User: The target is restriction endonuclease subunit S from Pseudomonadota.

Target sequence: MNDQVKAKVWGVFVGERGDQLEAFNSKNGPFPPSPGVEGYIAIGWAGMGDLRMFKNNYSDYLEKFRILYPDEDGNERVLKTQANIPWNFAYSINDGDFVICPSSASGYLLIGNIVGDYENDFNNWISVAKTKTRADLMHLRRVKWITALSKDDPRYEKIHRIGQLTVVSPSLSAIDLINIINEDK

Starting minibinder sequence: GRAERKFARLRDRVERLVEKMRRKRARGEEISPIEEQALRDLADHARFFARENGFSIEEVDEAEARARE

Modelled complex:
């Protein structure tokens, strides 16, 4: 069976509007990374602690999230939309899935494959970023980069237009993403 | 800068949770294990962020101590 047909596509902003993507994209390499370079993506909500501790218990997860990150207006739907982001990052994103990482500041959109499982830097601090003092992004996924698209690349608009991307649910199929990546410029 | 604003937000979240827990206790309500864990993890995160960015952890320590009073 072709695992790429089953793979999901996720959008992840590393930092606010992607402004920390350059810090995490590789340990010591340039930005944008060359194809095949490994690095990380990361999200906030570090106050949740190591998300693996919630193991299959969304109810306990949501209760802690509500305590730490309540919606100002008490809107449960808004709360769950936010809570599902770290939940999906840890429990729904699988090895081999695709990730799309836009960054307004850099003018790039990075595309890669998720490698392995959820990692947390909180309990065993490991510097995976070029500048860790500017981030509270402790929830990590390892990524092997496929390509980087500048704003001038025609493929950029297709991917960006399709995805108003969150870690809530993907809207672009893996097949569609692969086809767009492989288009002639 | 940006680190200062993030630390301020973390401190504010710690303070809000501490005040919520104190209000619950004043009403005679029990603090759940999840609430205790949430405060501990939040305070630990705030202290870690402070240490990494050269900020004092004293306010976080003081706030957490008040939650037990």
């Amino acid at each position: 069976m072709n695992d790429q047909v089953k793979a999901k596509v996720w959008g992840v902003f590393v930092g606010e509007r992607g402004d920390q993507l350059e810090a995490f994209n590789s340990k010591n390499g340039p930005f944008p990374p060359s194809p095949g370079v490994e690095g990380y993506i990361a999200i906030g909500w570090a106050g949740m602690g190591d998300l693996r501790m919630f193991k299959n218990n969304y109810s306990d997860y949501l209760e802690k999230f509500r305590i730490l990150y309540p919606d100002e207006d008490g809107n449960e739907r808004v709360l769950k939309t936010q809570a599902n982001i770290p939940w999906n990052f840890a429990y729904s994103i699988n090895d081999g899935d695709f990730v799309i990482c836009p960054s307004s500041a850099s003018g790039y959109l990075l595309i890669g494959n998720i490698v392995g499982d959820y990692e947390n830097d909180f309990n065993n601090w490991i510097s995976v970023a070029k500048t860790k003092t500017r981030a509270d992004l402790m929830h990590l996924r390892r990524v092997k980069w496929i390509t980087a698209l500048s704003k001038d690349d025609p493929r950029y608009e297709k991917i960006h237009r399709i995805g108003q991307l969150t870690v809530v649910s993907p809207s672009l199929s893996a097949i569609d993403l692969i086809n767009i990546i492989n288009e002639d410029k | 800068g940006r680190a200062e604003r993030k630390f301020a937000r973390l401190r504010d979240r710690v303070e809000r949770l501490v005040e919520k827990m104190r209000r619950k206790r004043a009403r005679g309500e029990e603090i759940s294990p999840i609430e205790e864990q949430a405060l501990r993890d939040l305070a630990d995160h705030a202290r870690f962020f402070a240490r990494e960015n050269g900020f004092s952890i004293e306010e976080v320590d003081e706030a957490e101590a008040r939650a037990r009073e």

The complexes are computed models, and the binding outcomes are predictions drawn from them, not measurements.

The first round is I34L. In the binder's second helix, I34 rests against target D60, E63 and K64. Does the replacement weaken binding?

Advisor: No, predicted binding is stronger, and this variant becomes the incumbent, the design to build on and beat. L34 keeps target E63 and K64 and trades D60 for I67. Leucine may suit the helix better than beta-branched isoleucine while still offering a nonpolar surface.

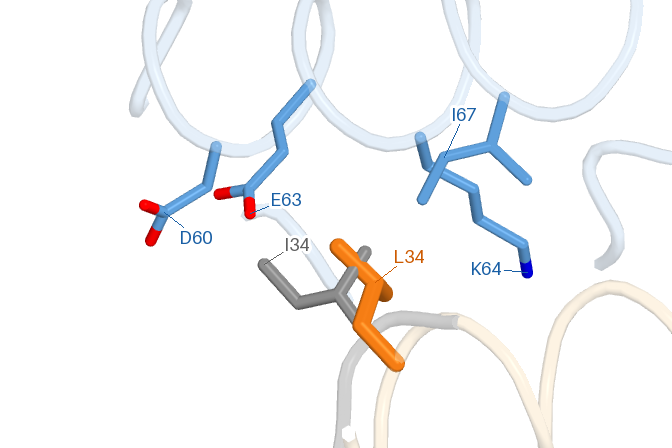
I34L near target D60, E63, K64 and I67, with the old side chain gray, the new one orange and target residues blue. Throughout, dashed lines are the polar contacts of just the one model drawn; only those that persist from model to model count as bonds in the text.

User: L17, in the binder's first helix, touches target I67. What does L17P do to binding?

Advisor: It is predicted to impair it severely. The model finds no reliable placement for the binder. Proline lacks the backbone NH that a helix uses for hydrogen bonding, so it probably distorts this one.

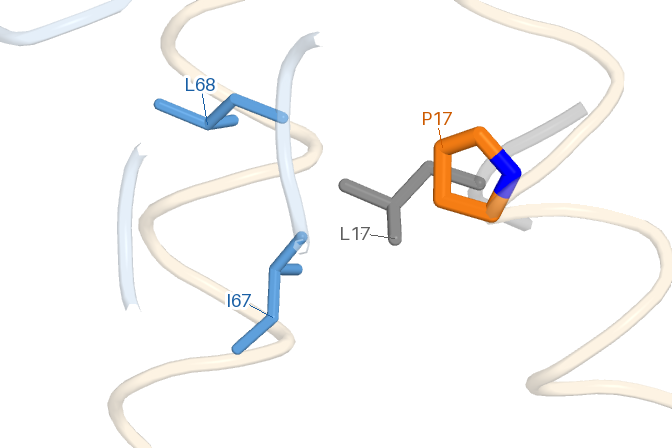
L17P beside target I67 and L68.

User: Q37, in the binder's second helix, only grazes target K64. Is Q37S an improvement on the incumbent?

Advisor: Yes, a large predicted improvement, and it is carried forward with I34L. S37 forms a hydrogen bond to target K64. Elsewhere, binder D41 meets target G49, binder L34 loses target K64 and I67, and binder K6 nears the similarly charged target R134. The short serine likely puts its hydroxyl where the lysine can use it, outweighing any repulsion.

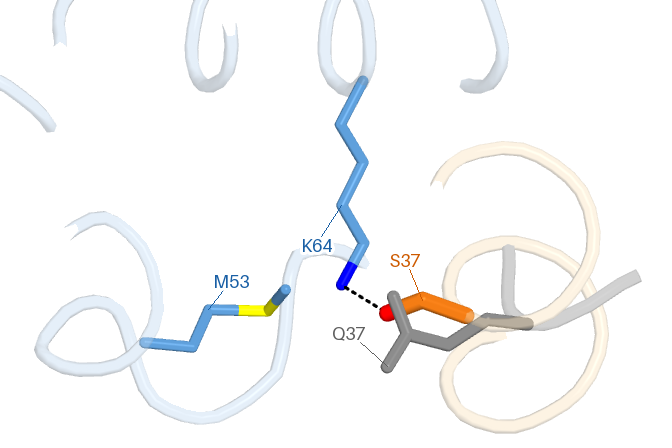
Q37S with target M53 and K64.

User: Next along that helix, binder A38 sits against target K64, I67 and L68. Does A38E make a weaker binder?

Advisor: Yes, far weaker by prediction. No convincing complex emerges. Although a target lysine is close, the snug, largely nonpolar site probably cannot accommodate a long, charged side chain.

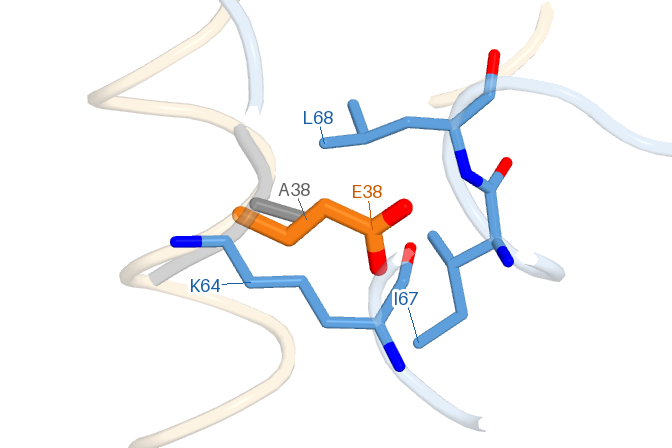
A38E laid onto the earlier design's pose, with target K64, I67 and L68.

User: Binder L34 now contacts target D60 and E63. How does L34T affect binding?

Advisor: It sharply impairs predicted binding. T34 touches target E63, K64 and I67, as leucine does in the first round, so the contacts alone don't explain the drop. Threonine is beta-branched like isoleucine, and also smaller and more polar, which may cost both helix stability and nonpolar packing.

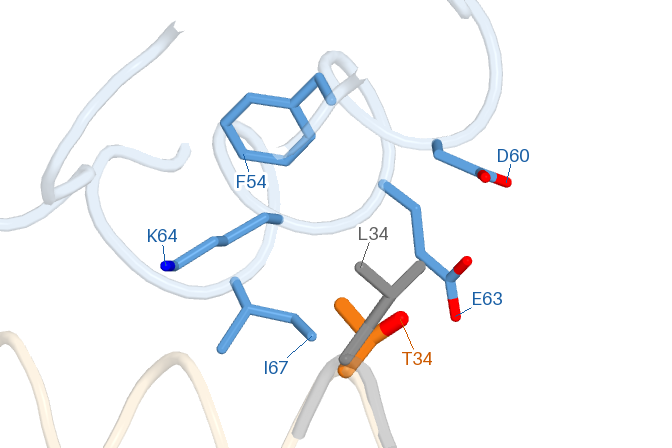
L34T among target F54, D60, E63, K64 and I67.

User: Back at binder L17, which leans on target I67, does L17Y improve on the incumbent?

Advisor: No, it is predicted to be a long step backward. The binder's position becomes uncertain. Tyrosine is compatible with a helix, unlike proline, so its bulky ring may instead crowd a space that fits leucine.

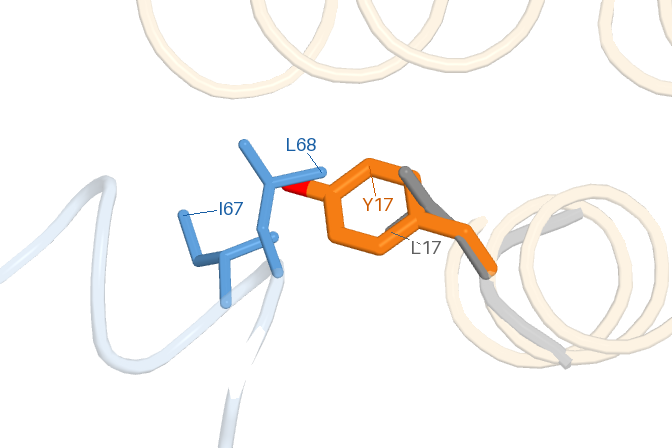
L17Y laid onto the earlier design's pose, beside target I67 and L68.

User: H45, in the binder's second helix, lies against target A46 and D136. Does H45E weaken binding?

Advisor: Yes, the modelled binding is much weaker. There is no dependable pose to read contacts from, but glutamate would bring a negative charge near target D136. Repulsion and the loss of the ring's packing are plausible causes.

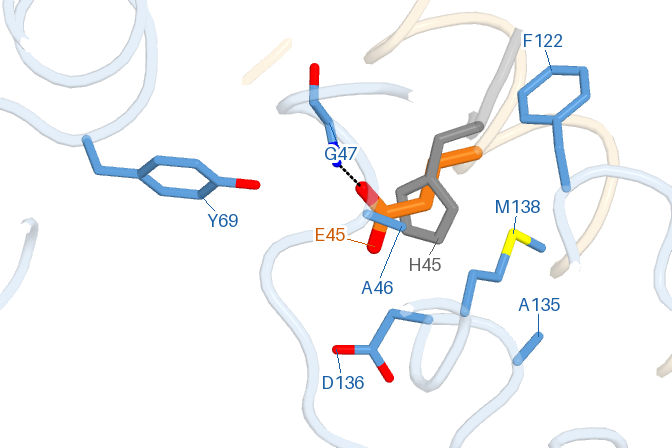
H45E with nearby target residues, including A46, Y69, D136 and M138.

User: R13, in the binder's first helix, hydrogen-bonds to the backbone of target L68 and touches target Y69. What is the effect of R13Y?

Advisor: It greatly impairs computed binding. The model cannot settle on a bound arrangement. Tyrosine probably cannot reproduce the flexible reach with which arginine donates a hydrogen bond to the target backbone.

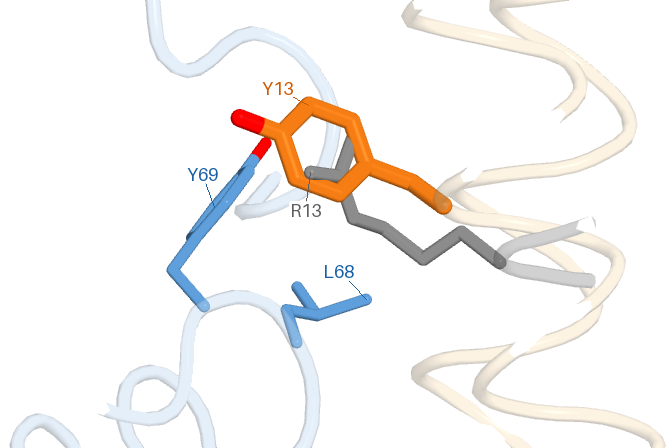
R13Y next to target L68 and Y69.

User: D41, in the binder's second helix, touches target G49 and forms a salt bridge with target K64. Is D41N better than the incumbent?

Advisor: No, it is a major predicted setback. No trustworthy complex results. Asparagine is nearly the same size as aspartate but neutral, which suggests that the charge pairing with target K64 matters.

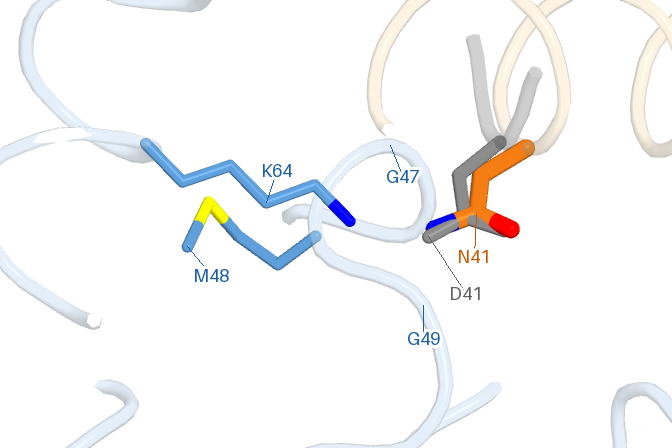
D41N with target G47, M48, G49 and K64.

User: Returning to binder A38, tucked against target K64, I67 and L68, does A38Q give a weaker binder?

Advisor: Yes, it is expected to be far weaker. Again the binder has no clear placement. Since neutral glutamine fails as glutamate does, size is a likelier problem than charge alone: alanine may let the binder and target helices approach closely.

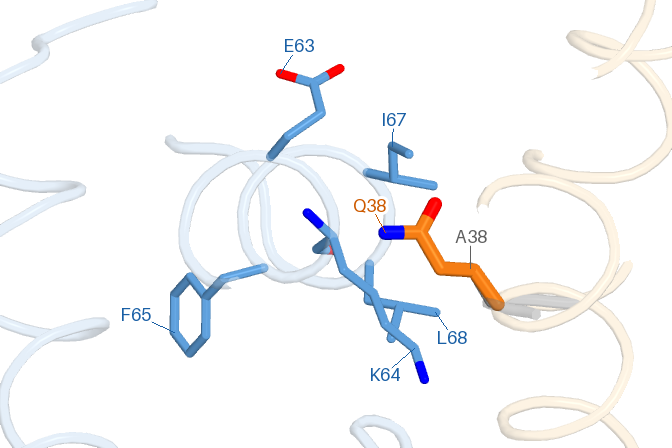
A38Q laid onto the earlier design's pose, near target E63, K64, F65, I67 and L68.

User: Binder D41 still adjoins target G49 and pairs with target K64. What does D41E do?

Advisor: It badly impairs predicted binding. The charge is preserved, yet no reliable pose appears. The extra methylene probably misplaces the carboxylate or crowds the target loop at G49. Together with D41N, this suggests that the site needs both negative charge and short reach.

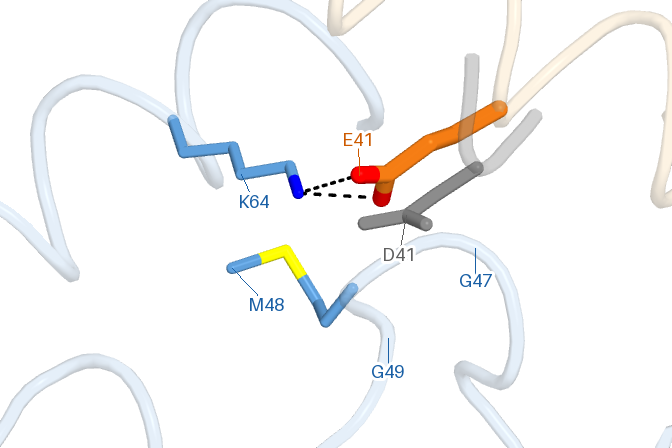
D41E beside target G47, M48, G49 and K64.

User: E52, late in the binder's second helix, touches target W125 and makes a salt bridge and a backbone hydrogen bond with target K132. Does E52A improve on the incumbent?

Advisor: Yes, it is a predicted improvement, and it joins I34L and Q37S in the incumbent. A52 only brushes target K132 and A135, but neighboring binder N53 gains a hydrogen bond to the backbone of K132. The smaller side chain may let this target loop settle against the helix, more than repaying the lost salt bridge.

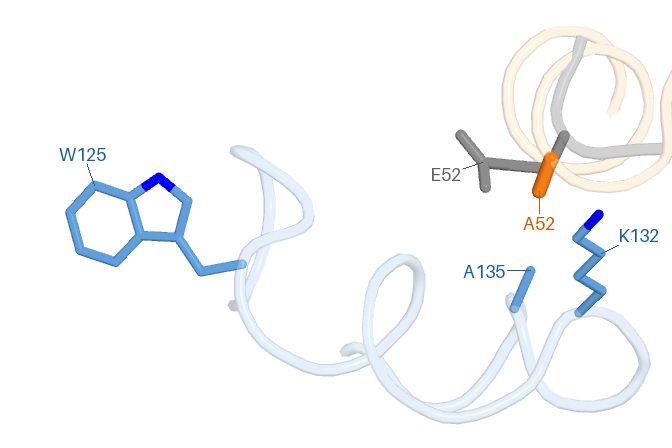
E52A with target W125, K132 and A135.

User: Binder N53 both rests on target K132 and bonds to its backbone. Does N53H weaken binding?

Advisor: Yes, by a wide margin in the prediction. H53 bonds to the backbone of target A135 instead. Binder L34 regains target K64 and I67, binder F48 meets target N123, and binder R2 leaves the like-charged target R134. However, binder S37 loses its hydrogen bond to target K64, and binder E35 loses target I67. The ring seems to shift the whole binder, disturbing distant contacts.

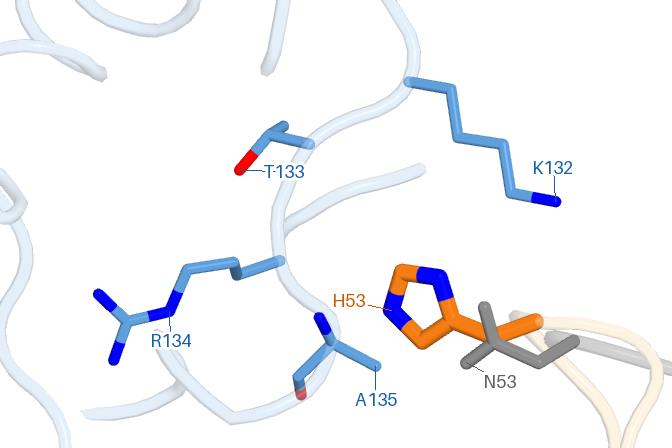
N53H near target K132, T133, R134 and A135.

User: With binder N53 still holding target K132, how does N53E affect binding?

Advisor: It impairs modelled binding. E53 still touches target K132 but lacks the backbone hydrogen bond. Binder E35 again loses target I67, and binder R2 moves away from target R134. Asparagine's amide can donate to a backbone carbonyl and glutamate cannot, which may explain why even a charge complementary to the lysine falls short.

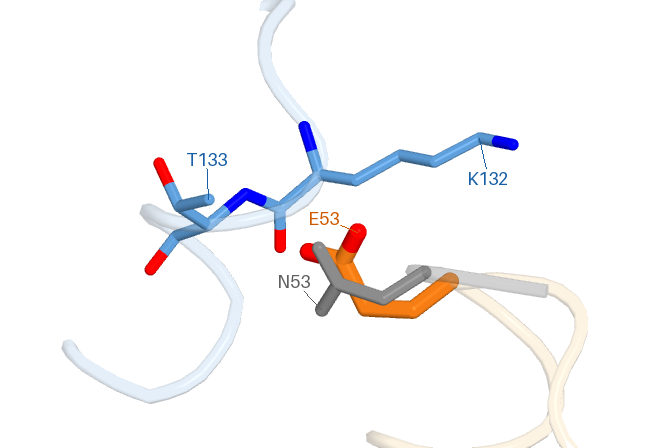
N53E beside target K132 and T133.

User: S32, in a binder loop, has no lasting contact with the target. Is S32T an improvement on the incumbent?

Advisor: No, it is a predicted step backward. T32 has no consistent target contact either, so direct contacts don't explain it. Binder E35 does lose target I67, hinting that the added methyl disturbs the start of the second helix.

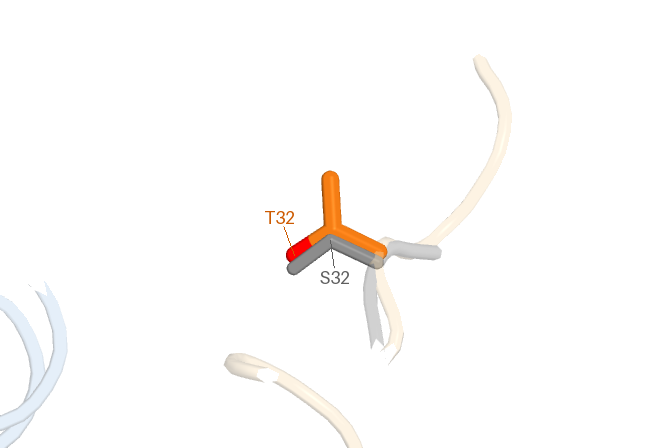
S32T, with no target residue close enough to be drawn.

User: F48, in the binder's second helix, lies on target A135 and M138. Does F48R make a weaker binder?

Advisor: Not weaker, just about equivalent by prediction, so the incumbent keeps F48. R48 retains target M138 and touches F122 in place of A135. Arginine's long hydrocarbon stem and flat end may stand in for the ring.

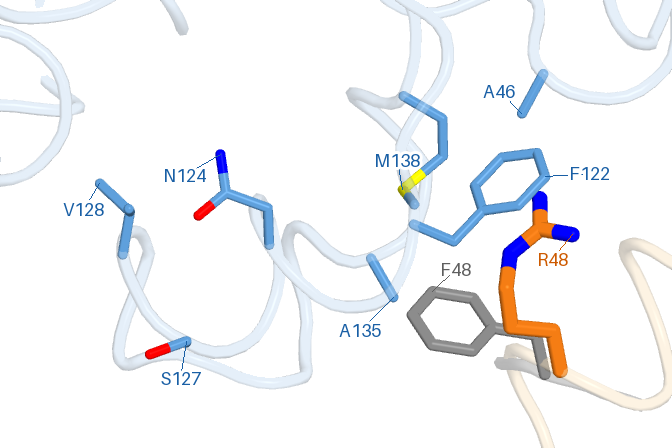
F48R among target residues including F122, A135 and M138.

User: E35, early in the binder's second helix, contacts target I67. What does E35D do to binding?

Advisor: It is predicted to impair it. D35 scarcely reaches target I67, and binder R2 is no longer near target R134. With the charge unchanged, the likely cause is the shorter side chain, perhaps along with aspartate's lower preference for helices.

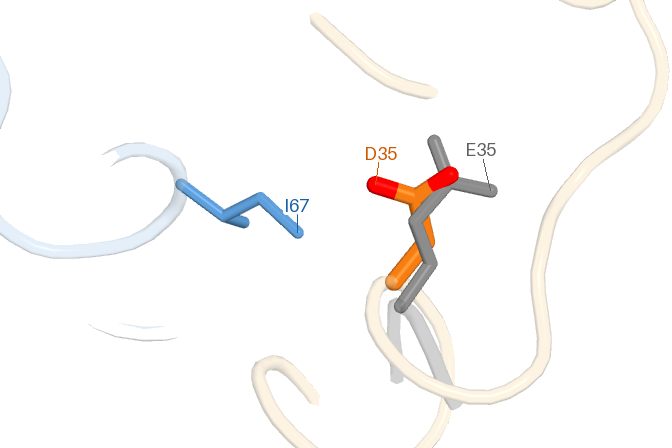
E35D next to target I67.

User: Which design is best overall?

Advisor: The one carrying I34L, Q37S and E52A. Its predicted binding is far better than that of the start, and its interface is modelled with confidence.

Final sequence: GRAERKFARLRDRVERLVEKMRRKRARGEEISPLEESALRDLADHARFFARANGFSIEEVDEAEARARE

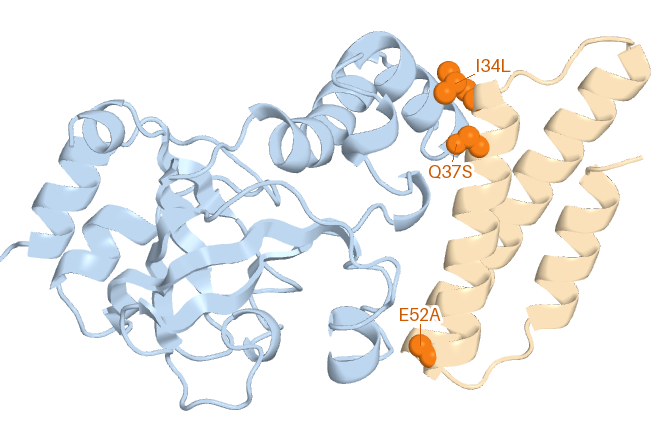
The whole final complex, with the target pale blue, the binder pale orange and the side chains that differ from the start as orange spheres.

User: What does this target want from a binder?

Advisor: The predictions favor a close fit against the target helix bearing K64, I67 and L68. On the binder, that means short polar partners for the lysine, serine at 37 and aspartate at 41, with a small alanine at 38. They also favor leucines at 17 and 34 for packing, glutamate at 35 to reach target I67, and arginine at 13 to bond to the backbone of target L68.

Toward the target loop spanning K132 to D136, they favor binder histidine at 45, alanine at 52 and asparagine at 53, while 48 accepts phenylalanine or arginine. Binder L42 touches target L68, and binder F49 touches target T133 and A135, but no round tests either.

The predictions argue against proline or tyrosine at binder position 17, tyrosine at 13, long side chains at 38, beta-branching at 32 or 34, an acid facing target D136, and histidine or glutamate at 53. Even conservative replacements such as D41N, D41E and E35D cost predicted binding, so both length and charge need to match the site.